How does a small protein hold a surface that mixes greasy side chains, which favor burial, with strand edges, whose backbones need hydrogen-bond partners? That is the problem posed by this alcohol dehydrogenase-like C-terminal domain-containing protein from Bacillariophyta. The binder has 65 residues and meets it with three strands and a helix. All structures and outcomes here are computed predictions, plausible but unmeasured.

The target: MRVDERFVALVPEEIPSEVVAPLMCGGGTVYEPICNYVKPAMKVAVASIGGLGTSAIKLAKAQGAHVVALSRGEAKREKCLKIGAKEFHACLGDAEKMKGLAGQFDVIIDTCPYNADIGSYLNMLKLGGTYCRVGIPSNENQSFRYDYIPLIFSQKAIAGSVVTGMWRMNQMLRIAAHDPDTFLKDPKEWNVKVAPFAQVNQVMDDLLRGKNTSNYRYVLKW

The starting binder: GRVFIRLYLLFRFKGKRYALPFEVEKKDFSETIKEIDELAKKFNKNDDDDQVFKLFIDHITIIKV

Predicted structure:
Amino acid sequence: MRVDERFVALVPEEIPSEVVAPLMCGGGTVYEPICNYVKPAMKVAVASIGGLGTSAIKLAKAQGAHVVALSRGEAKREKCLKIGAKEFHACLGDAEKMKGLAGQFDVIIDTCPYNADIGSYLNMLKLGGTYCRVGIPSNENQSFRYDYIPLIFSQKAIAGSVVTGMWRMNQMLRIAAHDPDTFLKDPKEWNVKVAPFAQVNQVMDDLLRGKNTSNYRYVLKW
Amino acid sequence: GRVFIRLYLLFRFKGKRYALPFEVEKKDFSETIKEIDELAKKFNKNDDDDQVFKLFIDHITIIKV
Repeated sequence: MRVDERFVALVPEEIPSEVVAPLMCGGGTVYEPICNYVKPAMKVAVASIGGLGTSAIKLAKAQGAHVVALSRGEAKREKCLKIGAKEFHACLGDAEKMKGLAGQFDVIIDTCPYNADIGSYLNMLKLGGTYCRVGIPSNENQSFRYDYIPLIFSQKAIAGSVVTGMWRMNQMLRIAAHDPDTFLKDPKEWNVKVAPFAQVNQVMDDLLRGKNTSNYRYVLKW
Repeated sequence: GRVFIRLYLLFRFKGKRYALPFEVEKKDFSETIKEIDELAKKFNKNDDDDQVFKLFIDHITIIKV
């Protein structure tokens, strides 16, 4: 068998097989903008704390950032601080609380799965800061409006990101392997159901009919 | 719209573990799975260090274009 190394990730021995793909999926998505925009000592906000947001906190901390977690409620405060956030604010959806964070961040990594008022996020950036969206809204309205004059005078950037290449993917996996307590020891993040390969057609039927309401990822083994 | 499935094939080759991400359109899924199964069965019989041992199925991706 011949496989071009540009198309595979080398899996460090520290990483259990069942978590490799979840780690590549979530971590790879957020690692790209972190590499592009985050430098050591920057103050970096991560908006929305799901699988992508959790990975973003861990990877931005590994990049040397002062990480600030932004959430709708208080439930995830202790988790966010444990995995590397220096601050936590239950501010999303609250215009006055978000206004209180004006001008604070060098970078905002937005993983929210819904449309948000882009102006509220941009107001939280320092002059010259970057807002990067990686979250795809679940609704049909996937656009925003913003006046370009304020954008020009603040020299802020609006960016999107969705994937990373295999070189960066390999780097991300090694970061996780070097800090397994941070990246590999929370079984709730994996939400993986293991099944025999012989069941592959049943698994696909379940996924296509939407019966997997607990957001499972499936691993089929031989 | 066209439906794509993201897959990760985990295998061992010359003592090292690898993950190959790829996408398959739904219409081609059954044929692709059969080919992977045949490859895995041949690989797993012939070499202790070379194994195809897991297929990970990620979220179904629907492309509306």

Residues belong to the binder unless marked as the target's. Each variant is built on, and compared with, the best design so far.

## Positions 19, 20 and 53

A19 pairs its backbone with target A9, L20 rests on target F7 and V8, and F53 pairs with target W222. Does A19→I + L20→F + F53→Y gain or lose affinity?

Neither; predicted affinity is conserved, and the starting design stays. I19 and F20 cover more hydrophobic surface, including target V20 and M1 respectively, but Y53 loses the backbone bond. These effects may cancel.

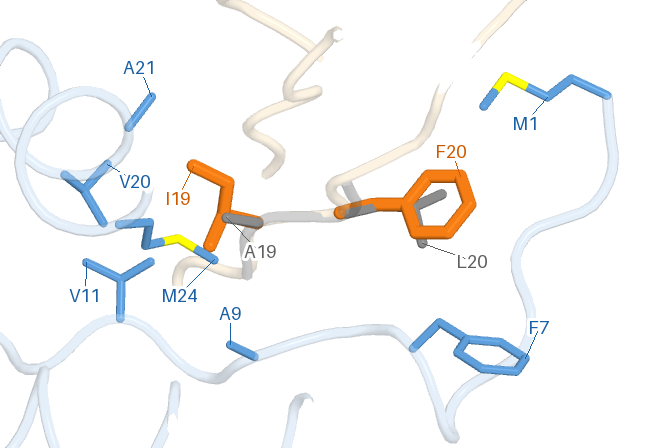
A19→I and L20→F near target M1, F7, A9 and V20, with old side chains gray, new ones orange and target residues blue. Only one of the repeated predictions is pictured each time, with dashes for its possible hydrogen bonds; the text counts only contacts that most of the models share.

## Positions 17, 21 and 54

R17 bonds along the target's V11–S17 stretch, P21 touches target M24 and M166, and K54 forms a salt bridge with target E18. R17→K + P21→I + K54→Y: keep or toss?

Keep; predicted binding improves, and all three carry forward. K17 gives up a salt bridge to target E13 but still bonds to target V11, I15 and S17. Y54 trades its bridge for packing. I21 pairs with target F7, plausibly because isoleucine has the backbone NH that proline lacks, though no swap is tested alone.

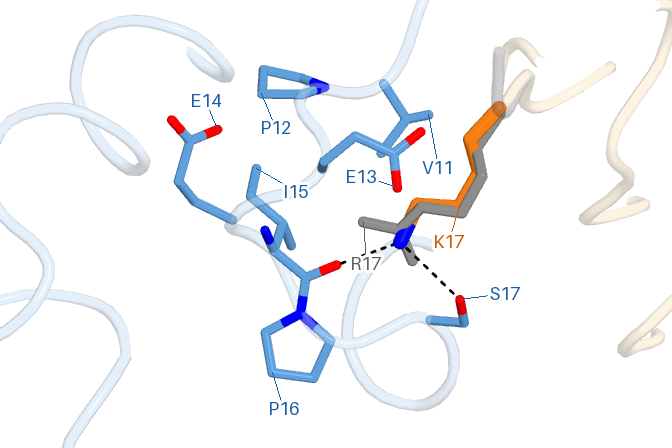
R17→K beside target V11, E13, I15 and S17.

## Positions 15 and 20

G15, in a loop, grazes target E13, and L20 now lies against target R6. How would you characterise binding after G15→S + L20→F?

Unchanged in the model, so neither is kept. S15 remains peripheral and F20 settles on target V8, apparently exchanging one modest contact for another.

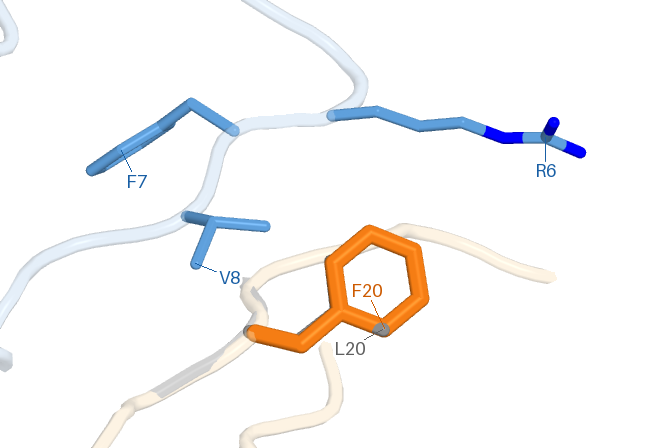
L20→F beside target R6, F7 and V8.

## Positions 22, 40 and 54

F22 touches target M1 and V3, A40 meets target W222, and Y54 spans target S17, E18, V219 and K221. Would F22→V + A40→I + Y54→M lose grip?

Yes, its predicted grip loosens, and we discard it. V22 no longer reaches target M1, while I40 and M54 keep the same partners. Losing two broad aromatic faces may matter, as may crowding at position 40.

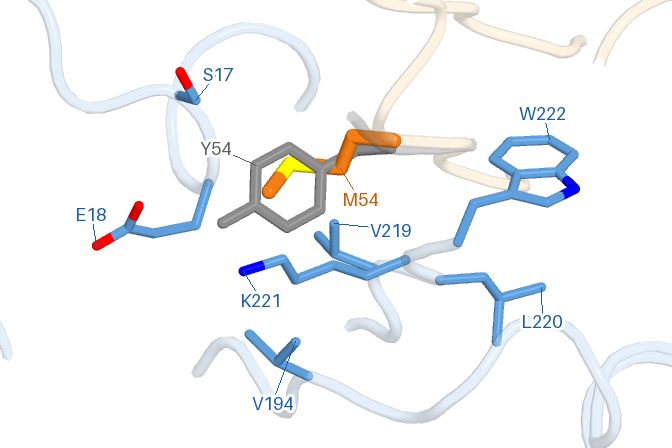
Y54→M among target S17, E18, V219 and K221.

## Positions 52 and 55

V52 sits on target W222. L55 nestles among target F197, L220 and W222, pairing its backbone with that L220. What would you expect V52→A + L55→K to do to binding?

Weaken it, the model says, so both are dropped. Neither new residue holds a steady contact, and the binder shifts position. Burying lysine's charge among hydrophobic groups is costly, which probably contributes.

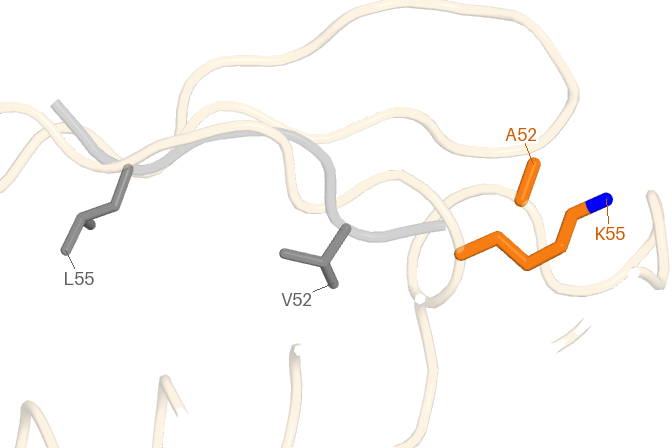
L55→K and V52→A, with the old binder laid onto the new pose.

## Positions 24, 37 and 56

V24 skims target R2. D37 touches target F197 and hydrogen-bonds to target W222, and F56 lies on target A21, P22 and R217. Is V24→E + D37→Y + F56→L an improvement?

No, it is a large predicted regression, and is rejected. E24 gains a salt bridge to target R2 and L56 keeps the ring's partners, but Y37 loses the hydrogen bond. Helix residue F29 also leaves target V200, suggesting that the helix sits less well.

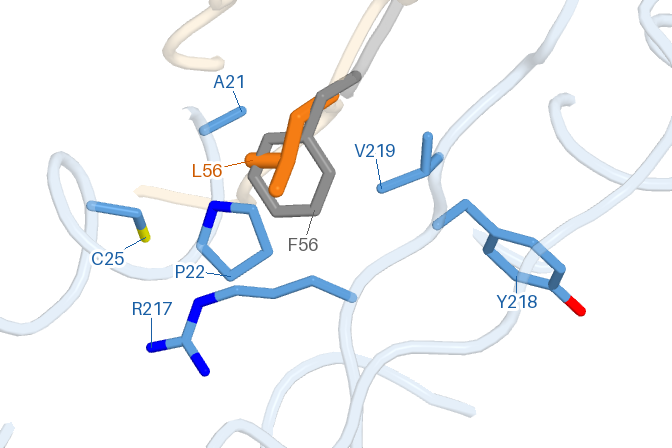
F56→L near target A21, P22, R217 and V219.

## Positions 10 and 29

L10 contacts target V20, and F29 covers target V200 and M204. Does affinity rise or fall with L10→I + F29→Y?

Neither, by prediction, and we keep the old residues. I10 does the same job, while Y29 replaces packing on target V200 with a hydrogen bond to its backbone. Polar groups give up water to make such bonds, so the net gain may be negligible.

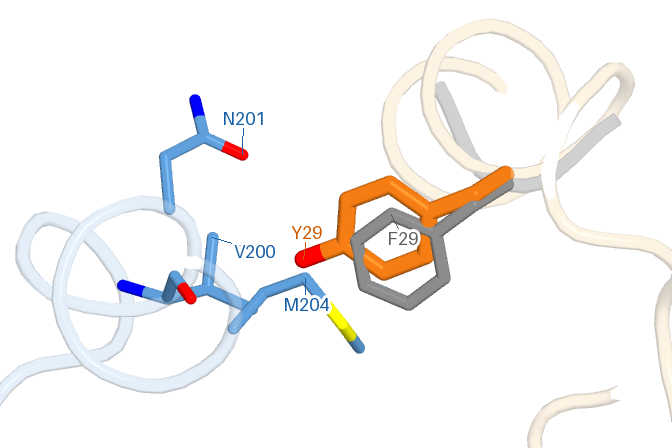
F29→Y beside target V200, N201 and M204.

## Positions 10, 20, 59 and 61

L10 touches target V20 and L20 touches target R6, while H59 and T61 have no stable partners. Should we keep or toss L10→V + L20→K + H59→I + T61→A?

Keep; computed binding improves, and all four carry forward. V10 holds the same contact, K20 lies on target V8, and A61 stays uninvolved. I59 reaches target M204, L207 and L208. Matching that greasy helix face with an aliphatic side chain is the likeliest, though unisolated, explanation.

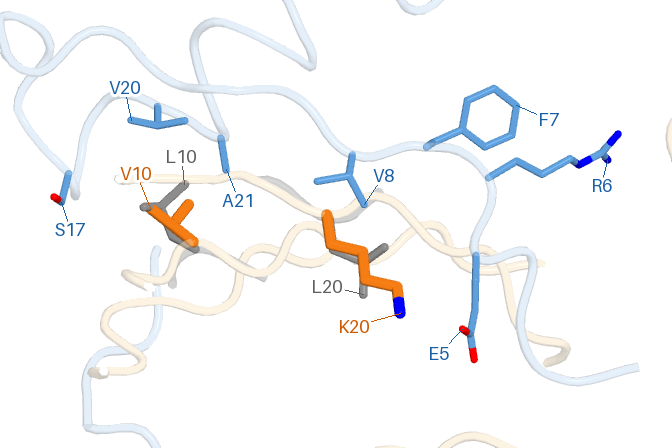
L10→V and L20→K near target R6, V8 and V20.

## Positions 23, 54, 56 and 59

E23 has no steady partner. Y54 spans target S17, E18, V219 and K221, F56 covers target A21, P22 and C25, and I59 sits on the greasy helix face. How does E23→Q + Y54→A + F56→Y + I59→M bind?

Predicted binding is impaired, so it is set aside. Q23 only brushes target D4, A54 scarcely reaches its neighbours, and M59 disengages. Y56 gains a hydrogen bond to target R217, but that evidently cannot repay the lost packing.

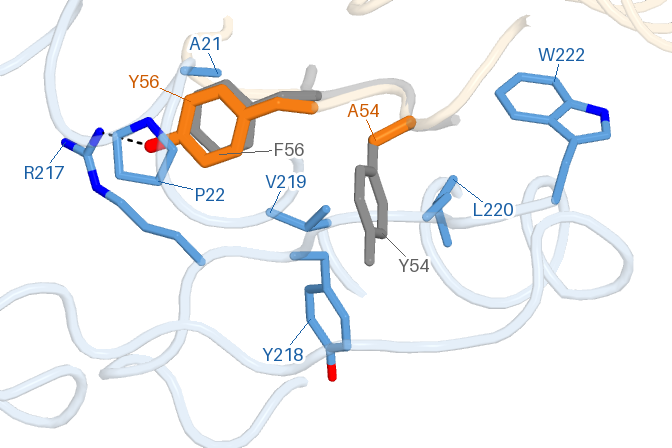
F56→Y and Y54→A near target A21, P22, R217 and V219.

## Positions 3 and 36

V3 only just reaches target L208, and I36 leans on target W222. Would V3→I + I36→L loosen the grip?

No, the modelled grip stays the same, and neither is adopted here. I3 now packs against target L208 and L36 adds target M1, but these extra contacts seem to be worth little.

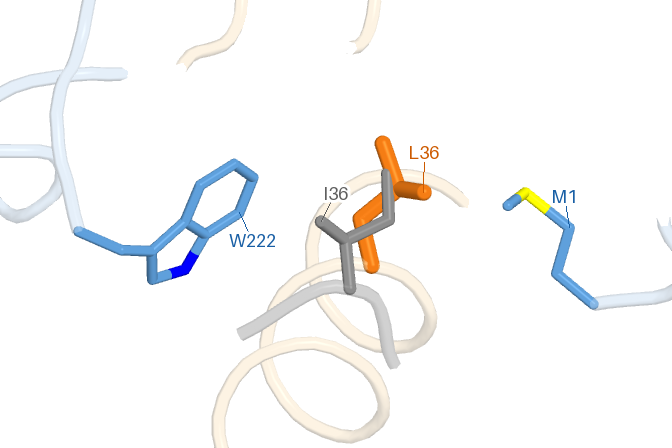
I36→L beside target M1 and W222.

## Positions 3 and 53

V3 still grazes target L208, while F53 rests on target S17 and pairs with the backbone of target W222. What might V3→I + F53→E do to binding strength?

Probably strengthen it, by prediction, and both carry forward. I3 again meets target L208. E53 keeps the backbone pairing and hydrogen-bonds to target S17, a natural partner for a carboxylate. Since V3→I brought no gain alongside I36→L, glutamate is the likelier contributor.

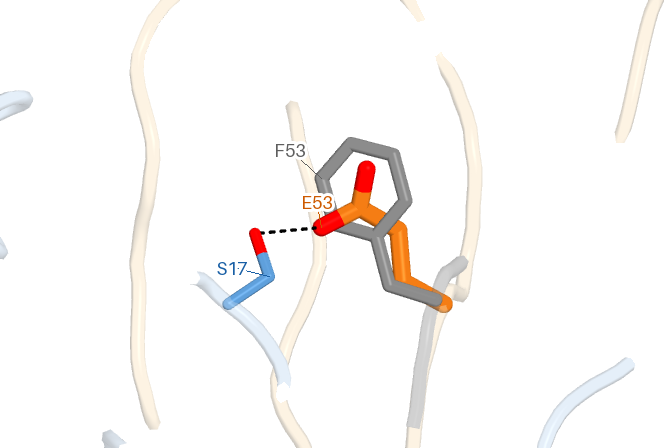
F53→E beside target S17.

## Positions 6, 11, 17 and 37

R6 and F11 lightly touch target V163 and V8, respectively. K17 bonds to target V11, I15 and S17, and D37 to target W222. Does R6→Q + F11→L + K17→N + D37→E improve binding?

No, predicted binding falls sharply, and it is rejected. Q6 and L11 lose contact, and N17 and E37 keep their packing but shed their hydrogen bonds. Both replacements of D37 thus lose the same bond in heavily weakened variants, hinting that aspartate's short reach matters, although other swaps share the blame.

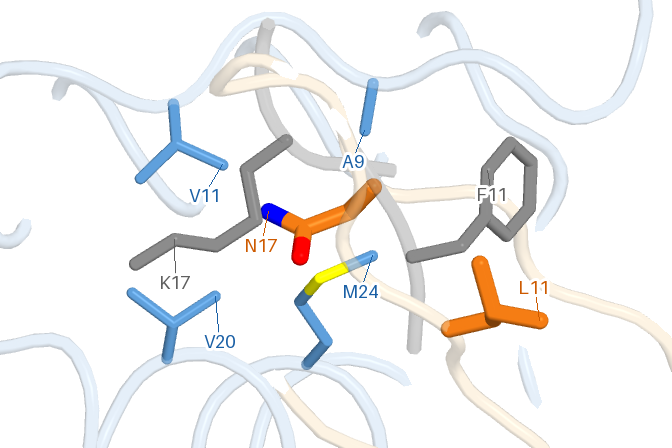
K17→N and F11→L near target A9, V11, V20 and M24, with the old binder laid onto the new pose.

## Positions 33 and 58

I33 contacts target F197 and V200, and D58 contacts target C25. Does I33→W + D58→W gain affinity or lose it?

Neither; computed affinity holds level, and both are left behind. W33 trades target F197 for target M204, which I5 vacates, and W58 finds no new partner. The bulk seems merely to redistribute packing.

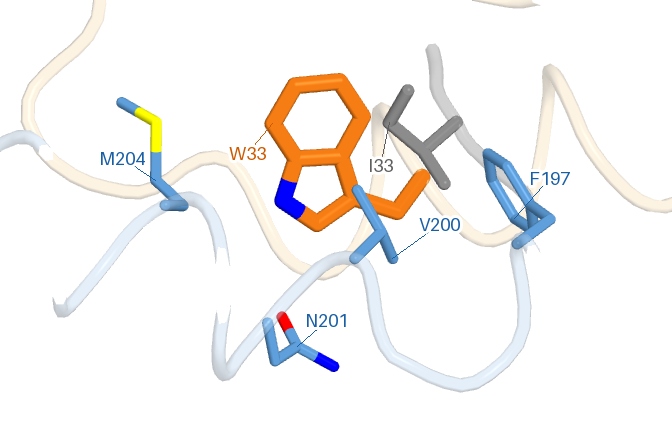
I33→W near target F197, V200 and M204.

## Positions 10, 13, 19 and 39

V10 touches target S17 and V20, A19 pairs with target A9 and touches target M24, and F13 and L39 have no steady partners. V10→I + F13→L + A19→V + L39→I: keep or toss?

Either would do; predicted binding is unaffected, so the best design so far stays. Of the four, only V19 adds contacts, including target V11 and V20, while K17 loses its bond to target S17. Position 19 appears to tolerate extra bulk without clear reward.

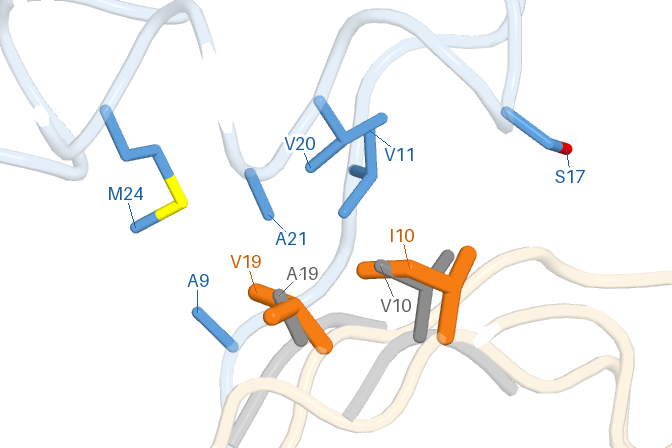
A19→V and V10→I near target A9, V11, V20 and M24.

## Positions 11 and 14

F11 skims target V8, and the loop residue K14 makes no lasting contact. How would you describe binding with F11→Y + K14→G?

Unchanged, by prediction, and neither is retained. Y11 is just as marginal and G14 stays uninvolved, so there is presumably little to gain or lose.

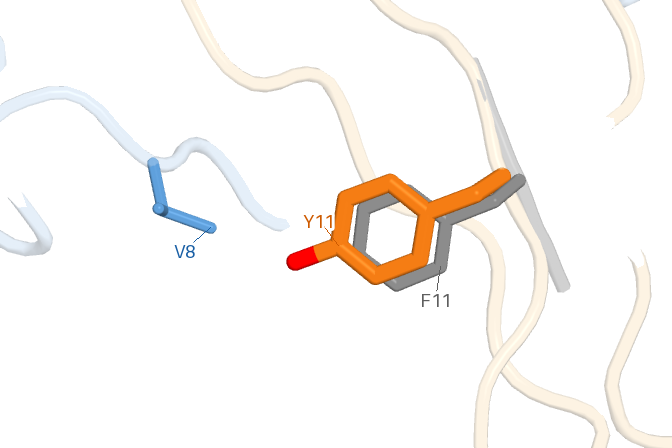
F11→Y beside target V8.

## Positions 51, 62 and 63

Q51, I62 and I63 lie on the third strand, none in steady contact with the target. Would Q51→K + I62→V + I63→V lose grip?

Yes, the predicted grip loosens, and the swaps are dropped. The new residues have no steady contacts either, so direct interactions cannot explain it. However, L55 takes over from E53 in pairing with target W222, and E53 loses target S17, suggesting that the strand slips out of register.

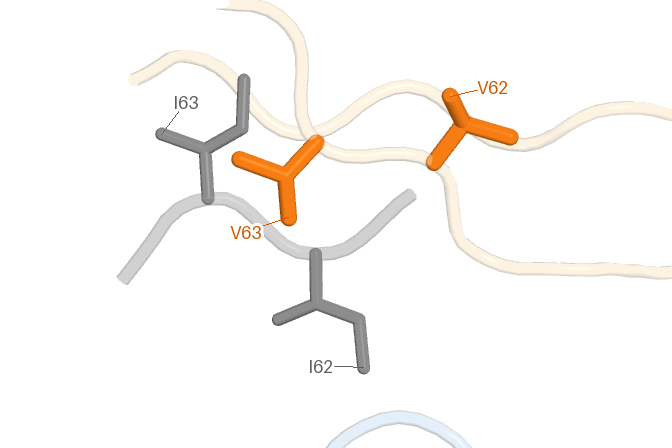
I62→V and I63→V, with the old binder laid onto the new pose.

## What this target asks for

The best design carries V3→I + L10→V + R17→K + L20→K + P21→I + F53→E + K54→Y + H59→I + T61→A. It is predicted to bind far better than the start, with a confidently modelled interface.

Its sequence: GRIFIRLYLVFRFKGKKYAKIFEVEKKDFSETIKEIDELAKKFNKNDDDDQVEYLFIDIIAIIKV

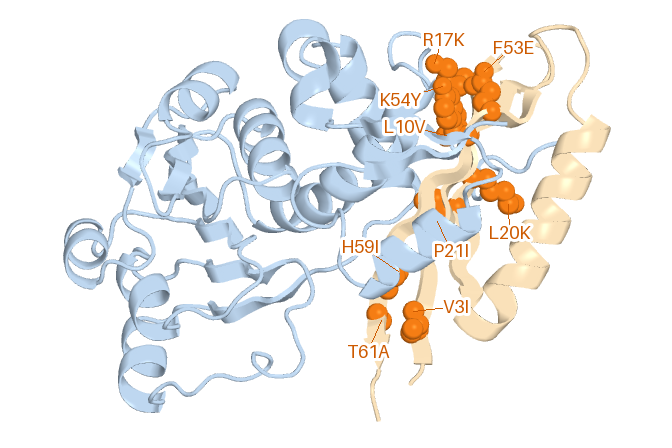
The final complex, with the target pale blue, the binder pale orange and side chains that differ from the start as orange spheres.

The predictions favor backbone pairing along two stretches: K17 and A19 with target V11 and A9, and E53 and L55 with target W222 and L220. Around these they favor aliphatic side chains, with I21 on target M24, V52 and L55 on target W222, and I57 and I59 on the target's M204–L208 helix face. Aromatic rings appear to suit positions 54 and 56. Polar groups are favored where they have partners, notably D37 at target W222 and K17 and E53 at target S17.

Since swaps came in groups, single assignments remain inferences. The predictions argue against a charge at 55, replacing D37, shortening K17, trimming Y54 or disturbing the third strand's register, and they offer little reward for extra bulk at 19, 20, 33 or 58.